Target, VAC14 homolog: MQIKHVIQTLSQEFALSQHPHSRKGGLIGLAACSIALGKDSGLYLKELIEPVLTCFNDADSRLRYYACEALYNIVKVARGAVLPHFNVLFDGLSKLAADPDPNVKSGSELLDRLLKVFVLGLRLYF

Starting antibody Fv: VH: QVQLVQSGAELKKPGSSVKVSCKASGYTFTDYSINWVKQAPGQGLEWIGRIDPEEDETHYNQDFKDKATLTVDKSTNTAYMELSSLRSEDTAVYYCARYKKLGLYDWGQGTLVTVSS VL: DIQMTQSPSTLSASVGDRVTITCKASENILSMLSWYQQKPGKAPKLLIYGIDNLQTGVPSRFSGSGSGTDFTLTISSLQPDDFATYYCGQSLSIPYTFGQGTKVEVK

This is the structural model for those sequences.
């Protein structure tokens, strides 16, 4: 599958590399891939979010922030398709809510609000 | 063909230091981190730390923060680990390894460091 | 620190046996799980990365499975070359940690 192979490459060779520039590039690439897929991104959501969630554990606060931004874009595109992944997403966010870096903490709050809007809004209106 | 060739065995007295080298070939040295792993005799594997050669970025296991210092020489594609204030519990085989695709892909042959009085 | 616990510590088996080694992480490590094989006097060798991806050159009798905290390495039909010590390792967060090892020896 050509799409899944592209996502795997962005994940395994870039976002999950020990090399910082590769990780940043991979996070940007995964978000861009999600945007290009549009509503079809839901078909690959596990593959898109798991490497980004892994980067929430990054020792570099800049990479944790980039991971927050990447996940925000992925969730924004996927909307309600995130529901099956809700538990793993909130587990990741709970770790970042206590992050010592204020930019990471602020990014996690924005992402938390976005997730809650899609989950609660979909239930209330759709 | 990727190779990591380590320096030879060392016999050291307590209180001294040792510098183990790891010469890399067969890939772009600055694109991948070098990790260091300790294996005491008859024991398992213990991660010491890693260094990214491009910006000399290091990360250490807290247990080794005051014991090990990781450096690189980009002109010779060589990574170094220096162990200070050697004690008998530092006796081990030390490996360097290149991280790629979620794992330690390429390993050096190991360097035995023996600390005895 | 994420603790990796392997079982069993030692396993006696015969050629042709199906061998199963388990590895448990103290917290969710997502897909950041790898398996290594080590023979006496040699460096470890990567067998499997990302839970279930076989490294190039590793025989297809090796397979990995699991998710989250519970992982398994399986050798479908043990061969003479497979008597060795096996380690799992996580690379989710620093310090990276390994299981204590599982020695597979001749029955």
């Amino acid at each position: 599958m050509q799409i899944k192979h592209v996502i795997q490459t962005l994940s395994q060779e870039f976002a999950l590399s020990q090399h910082p520039h590769s990780r940043k590039g991979g996070l940007i690439g995964l978000a861009a891939c999600s945007i290009a897929l549009g509503k079809d991104s839901g078909l690959y959501l596990k593959e898109l979010i798991e490497p980004v969630l892994t980067c929430f554990n990054d020792a570099d606060s800049r990479l944790r922030y980039y991971a927050c931004e990447a996940l925000y874009n992925i969730v924004k595109v996927a909307r309600g398709a995130v529901l099956p992944h809700f538990n793993v997403l909130f587990d990741g966010l709970s770790k970042l809510a206590a992050d010592p870096d204020p930019n990471v903490k602020s990014g996690s709050e924005l992402l938390d609000r976005l997730l809650k809007v899609f989950v609660l809004g979909l239930r209330l209106y759709f | 063909q990727v190779q990591l060739v380590q320096s030879g065995a060392e016999l050291k007295k307590p209180g001294s230091s040792v510098k183990v080298s790891c010469k890399a070939s067969g890939y772009t040295f600055t694109d991948y981190s070098i990790n260091w792993v300790k294996q005491a005799p008859g024991q398992g594997l213990e991660w010491i730390g890693r260094i990214d050669p491009e910006e000399d970025e290091t990360h250490y296991n807290q247990d080794f923060k005051d014991k090990a210092t990781l450096t690189v020489d980009k002109s010779t594609n060589t990574a170094y680990m220096e162990l200070s204030s050697l004690r008998s519990e530092d006796t081990a085989v030390y490996y360097c390894a290149r991280y790629k695709k979620l794992g330690l892909y390429d390993w050096g042959q190991g360097t035995l460091v023996t600390v005895s009085s | 620190d994420i603790q990796m616990t392997q079982s069993p510590s030692t396993l006696s088996a015969s050629v042709g046996d199906r061998v199963t080694i388990t590895c448990k992480a103290s917290e969710n490590i997502l897909s950041m799980l790898s398996w290594y094989q080590q023979k006496p006097g040699k460096a470890p060798k990567l067998l499997i990365y990302g839970i279930d991806n076989l490294q190039t050159g590793v025989p297809s009798r090796f397979s990995g499975s699991g998710s989250g905290t519970d992982f398994t390495l399986t050798i479908s039909s043990l061969q003479p070359d497979d008597f060795a010590t096996y380690y799992c390792g996580q690379s989710l967060s620093i310090p990276y940690t390994f299981g204590q090892g599982t020695k597979v020896e001749v029955k």

The site is a mostly helical surface with a loop running through Ser17, Gln18 and His19. The heavy chain meets that loop and nearby Gln12 and Leu16, while the light chain lies across Glu50, Leu53, Thr54 and Asn57. Numbering is sequential along each chain; antibody residues are marked heavy or light, and unmarked ones are the target's. All structures and binding outcomes here are computed, with no experiment behind them.

We begin with heavy N35S and light S31Q, where the old residues hydrogen-bond to Gln18 and Glu50, respectively. Predicted affinity decreases, and the model cannot settle on a pose. Serine may be too short to reach Gln18, though either swap could be responsible.

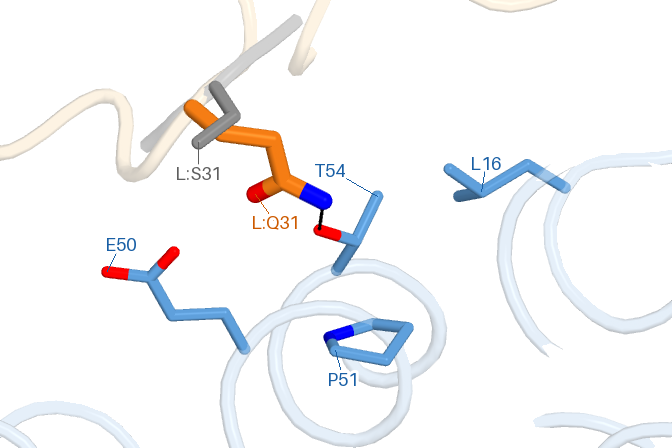
Light S31Q near Glu50 and Thr54, with the old side chain gray, the new one orange and target residues blue. The close-ups each come from a single predicted structure, whose polar contacts are dashed; the text counts only contacts that most of the models share.

Next come heavy D52T and light L92R. Heavy Asp52 hydrogen-bonds to His19 and rests against Pro20; light Leu92 lies on Thr54 and Asn57. Compared with the parent, the best design so far, this variant shows a large predicted loss of affinity. Its placement is uncertain, perhaps because His19 loses a carboxylate partner or arginine is hard to accommodate.

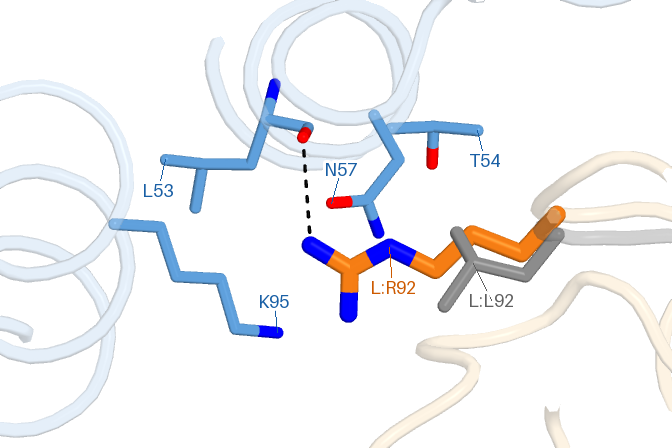
Light L92R with Leu53, Thr54, Asn57 and Lys95.

Heavy D31T/N35D changes an aspartate that grazes His19 and the asparagine bonded to Gln18. Computationally, it binds far less favorably than the parent, with no reliable pose. Aspartate keeps asparagine's shape but cannot donate a hydrogen bond, and its charge may be unwelcome here.

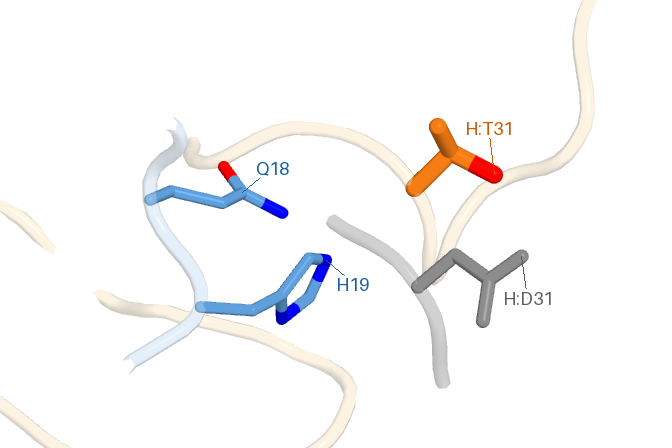
Heavy D31T beside Gln18 and His19.

Heavy L102Q and light L30Y replace leucines, the first lying against Gln12 and Leu16, the second against Leu53 and Thr54. The predicted effect is stronger binding, and this becomes the parent. Heavy Gln102 keeps the Leu16 contact, and light Tyr30 covers Leu53 and Thr54, plausibly with more surface. Heavy Asn35 and heavy Asp52 lose their hydrogen bonds, so a predicted gain is possible without them.

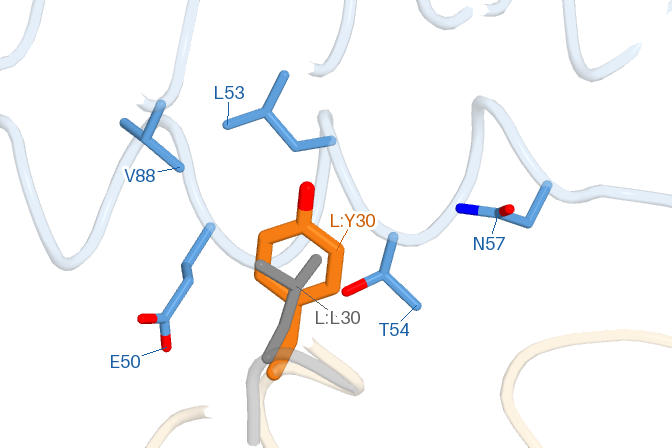
Light L30Y among Glu50, Leu53, Thr54, Asn57 and Val88.

Heavy Y32N/K100R alters residues with no steady hold on the target. The model suggests lower affinity than before. Neither replacement engages the target, so the contacts offer no explanation.

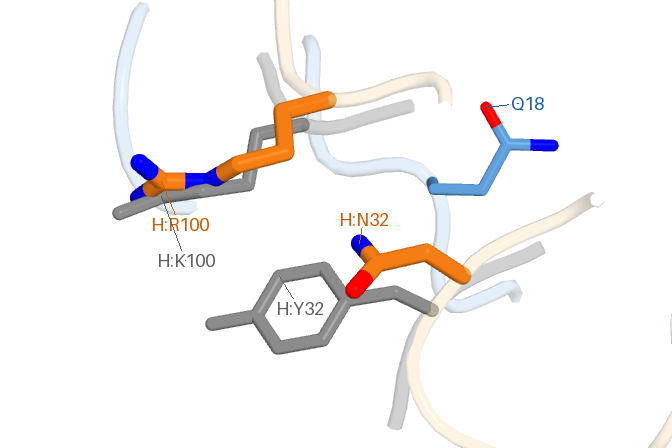
Heavy Y32N/K100R with Gln18.

Heavy K100R returns as heavy K100R/Y105G with light S93A. Of the old residues, only light Ser93 reaches the target, brushing Asn57. Predicted affinity increases, and all three swaps carry forward. Heavy Arg100 now forms a salt bridge with Glu13, the other new residues make no steady contact, and heavy Asn35 and heavy Asp52 recover their hydrogen bonds. The bridge probably helps, but its absence in the previous variant suggests it depends on the surroundings.

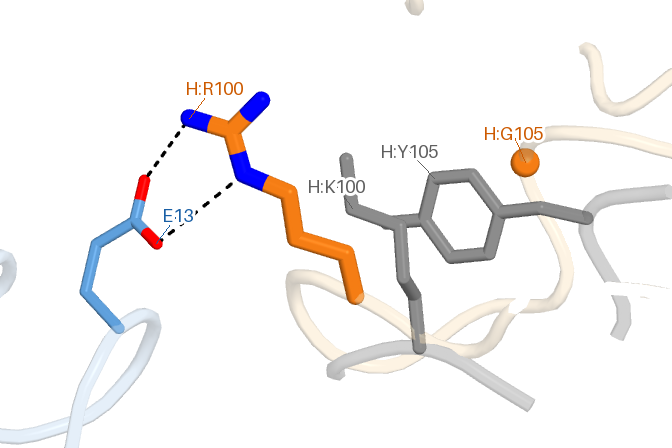
Heavy K100R/Y105G with Glu13.

Heavy S33G and light L92A trim side chains that sit against Gln18 and against Thr54 and Asn57, respectively. The variant shows a predicted gain in affinity and becomes the parent. Heavy Gly33 only skims Gln18, while light Ala92 makes a backbone hydrogen bond to Asn57. Light Ala93 also settles against Asn57, and hydrogen bonds form from heavy Gln102 to Gln12 and heavy Glu55 to His21. Less bulk may let the surfaces seat more closely.

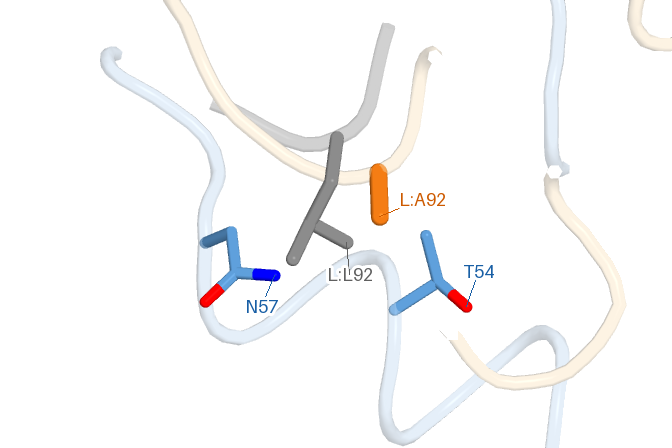
Light L92A beside Thr54 and Asn57.

Heavy G33N/D52L changes the glycine skimming Gln18 and the aspartate holding His19 and Pro20. As modelled, it binds much worse than the parent and finds no convincing pose. Leucine cannot hydrogen-bond to His19, and asparagine may crowd Gln18.

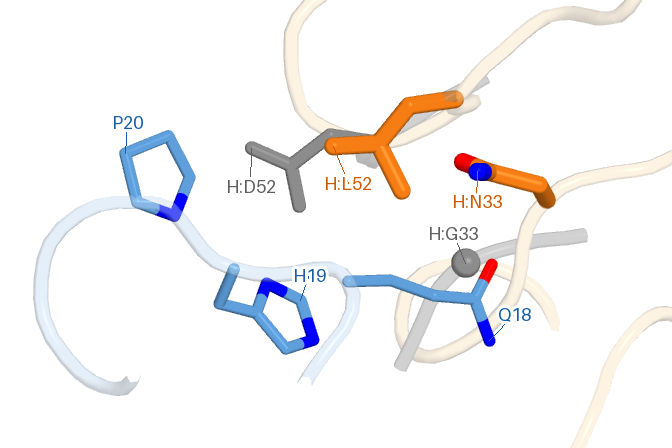
Heavy G33N/D52L with Gln18, His19 and Pro20.

Heavy Y99K with light Y49F/Y96T replaces three tyrosines. Heavy Tyr99 leans on Gln18, light Tyr96 hydrogen-bonds to it, and framework light Tyr49 grazes Gln12. Binding is expected to be far weaker, and the pose is unresolved. Stripping the rings from around Gln18 seems the likeliest cause.

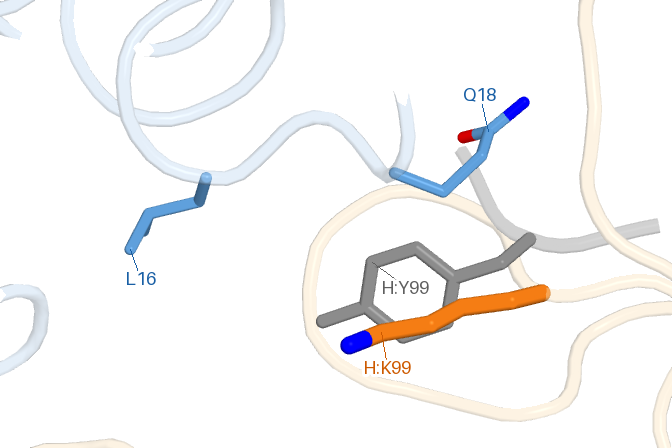
Heavy Y99K near Leu16 and Gln18.

In light M32Q/Y96R, the outgoing methionine lies on Leu16 and Thr54, and the tyrosine is again Gln18's partner. The model puts affinity far lower. Light Gln32 keeps the packing and adds a hydrogen bond to Thr54, and light Ser31 bonds to Glu50, but light Arg96 hardly reaches Gln18. The added bonds may not repay losing the tyrosine or putting an amide against Leu16.

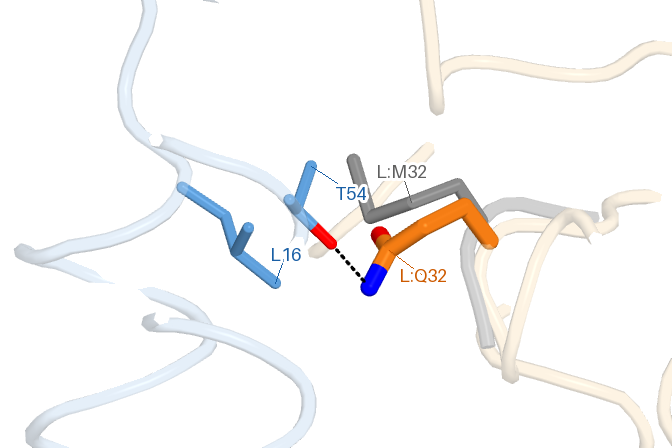
Light M32Q against Leu16 and Thr54.

Heavy G103A changes a CDR-H3 glycine with no steady target contact. Predicted affinity rises, giving a new parent. The alanine does not engage the target either, but heavy Tyr99 now hydrogen-bonds to the Leu16 backbone and packs against Leu16 and Ser17. This lone swap earns the credit, probably by steadying the loop.

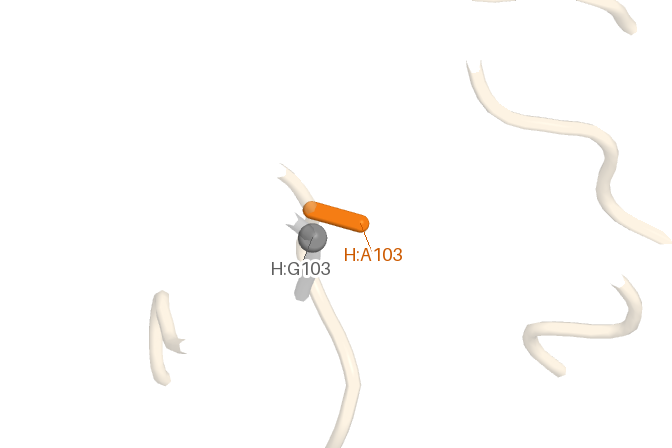
Heavy G103A, with no target residue near enough to draw.

Heavy G33A/Y99V replaces the glycine beside Gln18 and that tyrosine spanning Leu16 to Gln18. The variant shows a large computed loss of affinity. Both new residues touch Gln18, and heavy Gln102 trades its Gln12 side-chain bond for bonds to the target backbone. Valine lacks the reach and hydroxyl to engage Leu16 and Ser17, which probably matters most.

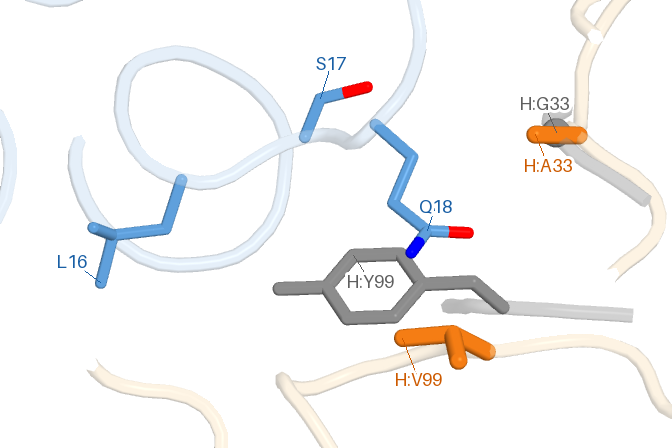
Heavy G33A/Y99V with Leu16, Ser17 and Gln18.

Heavy Y99Q/R100D changes the same tyrosine and the arginine paired with Glu13. Computationally, it compares very poorly with the parent, and no dependable pose emerges. The ring is gone, and aspartate would be expected to repel Glu13.

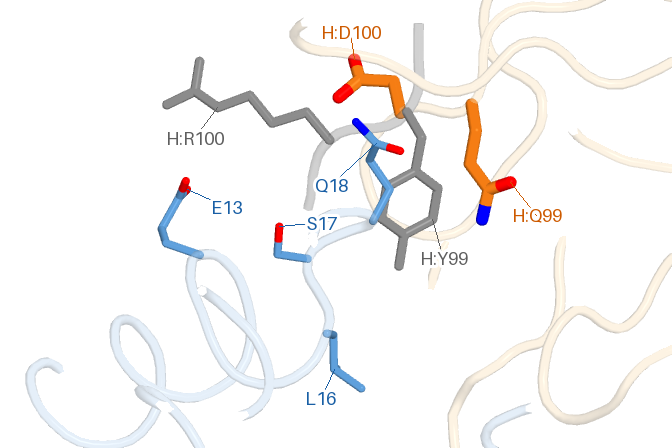
Heavy Y99Q/R100D with Glu13, Leu16, Ser17 and Gln18.

Heavy D52S and light A92N replace the aspartate on His19 and Pro20 and the alanine with a backbone bond to Asn57. The predicted effect is much weaker binding. Light Asn92 keeps that bond and adds one to Thr54, but heavy Ser52 merely brushes the loop, and heavy Tyr99 loses its Leu16 packing. A looser grip on the loop may outweigh the new bond.

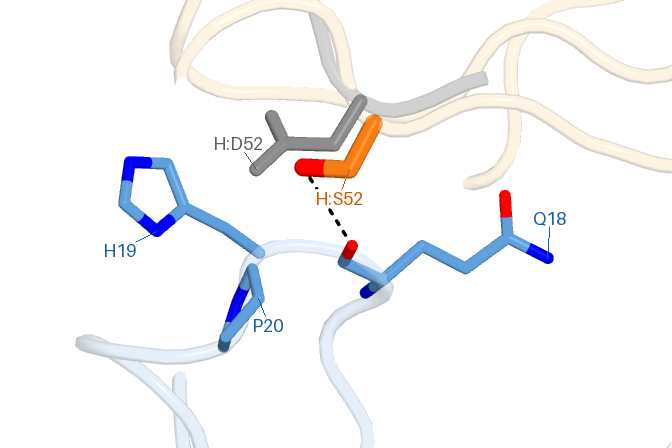
Heavy D52S beside Gln18, His19 and Pro20.

Heavy D52E/E57V lengthens that aspartate and removes a glutamate lying near like-charged Asp60. The model suggests affinity falls. Heavy Val57 has no steady contact. Heavy Glu52 leaves His19 to touch Gln18 and form a salt bridge with Arg23, and heavy Glu54 loses its His19 bond too. Keeping the charge seems insufficient when the reach changes.

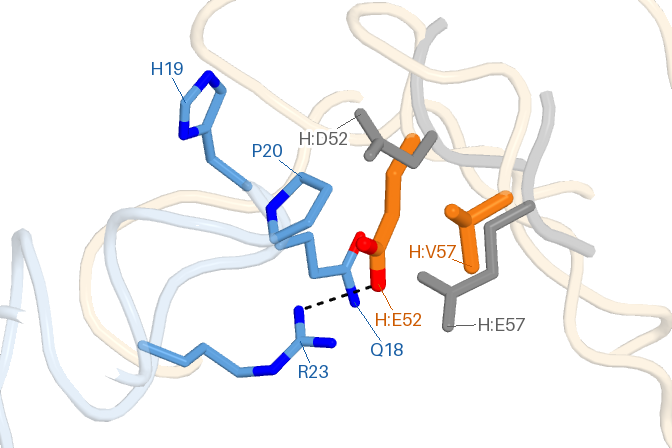
Heavy D52E/E57V with Gln18, His19, Pro20 and Arg23.

Heavy K101Y/Q102Y replaces a lysine salt-bridged to Glu13 and the glutamine that bonds to Gln12 and touches Leu16. Predicted affinity drops sharply. Heavy Tyr101 hydrogen-bonds to Glu13 and the rings cover Gln12 and Leu16, but the lysine's bridge is gone and heavy Tyr99 no longer packs against Leu16 or Ser17. Lost charge and crowding could both contribute.

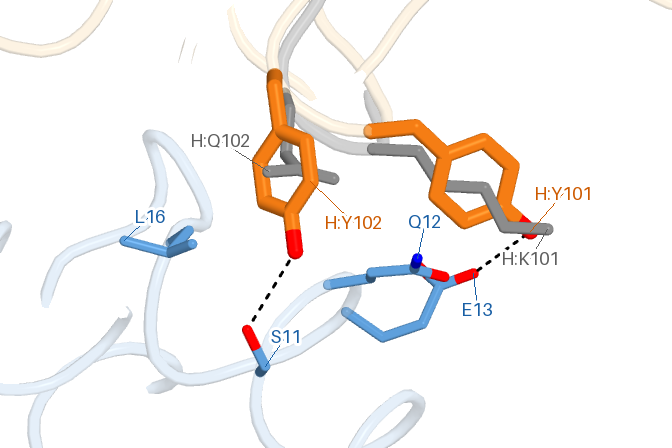
Heavy K101Y/Q102Y with Gln12, Glu13 and Leu16.

The best design overall carries heavy S33G/K100R/L102Q/G103A/Y105G and light L30Y/L92A/S93A. It has a confidently modelled interface and is predicted to bind far better than the start.

Its sequence: VH: QVQLVQSGAELKKPGSSVKVSCKASGYTFTDYGINWVKQAPGQGLEWIGRIDPEEDETHYNQDFKDKATLTVDKSTNTAYMELSSLRSEDTAVYYCARYRKQALGDWGQGTLVTVSS VL: DIQMTQSPSTLSASVGDRVTITCKASENIYSMLSWYQQKPGKAPKLLIYGIDNLQTGVPSRFSGSGSGTDFTLTISSLQPDDFATYYCGQSAAIPYTFGQGTKVEVK

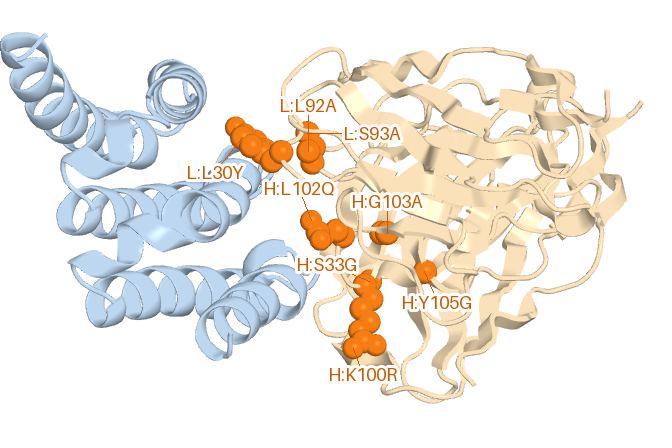
The final complex, with the target pale blue, the antibody pale orange and side chains that differ from the start as orange spheres.

The predictions favor a close fit around Gln18, with tyrosines at heavy 99 and light 96, asparagine at heavy 35 and glycine at heavy 33. Alanine at heavy 103 appears to support heavy Tyr99. His19 is best met by heavy Asp52 alongside heavy Glu54, Glu13 by positive heavy Arg100 and heavy Lys101, and Gln12 by heavy Gln102. On the light chain, they favor tyrosine at 30 over Glu50, Leu53, Thr54 and Val88, methionine at 32 against Leu16, and alanines at 92 and 93 beside Asn57, with light Glu27 retained opposite Lys95.

They argue against replacing heavy Asp52 or the tyrosines around Gln18, removing positive charge opposite Glu13, or enlarging heavy 33 or light 92. Most swaps were tried in combination, so these preferences are inferences, and an extra hydrogen bond or salt bridge does not by itself ensure better predicted binding.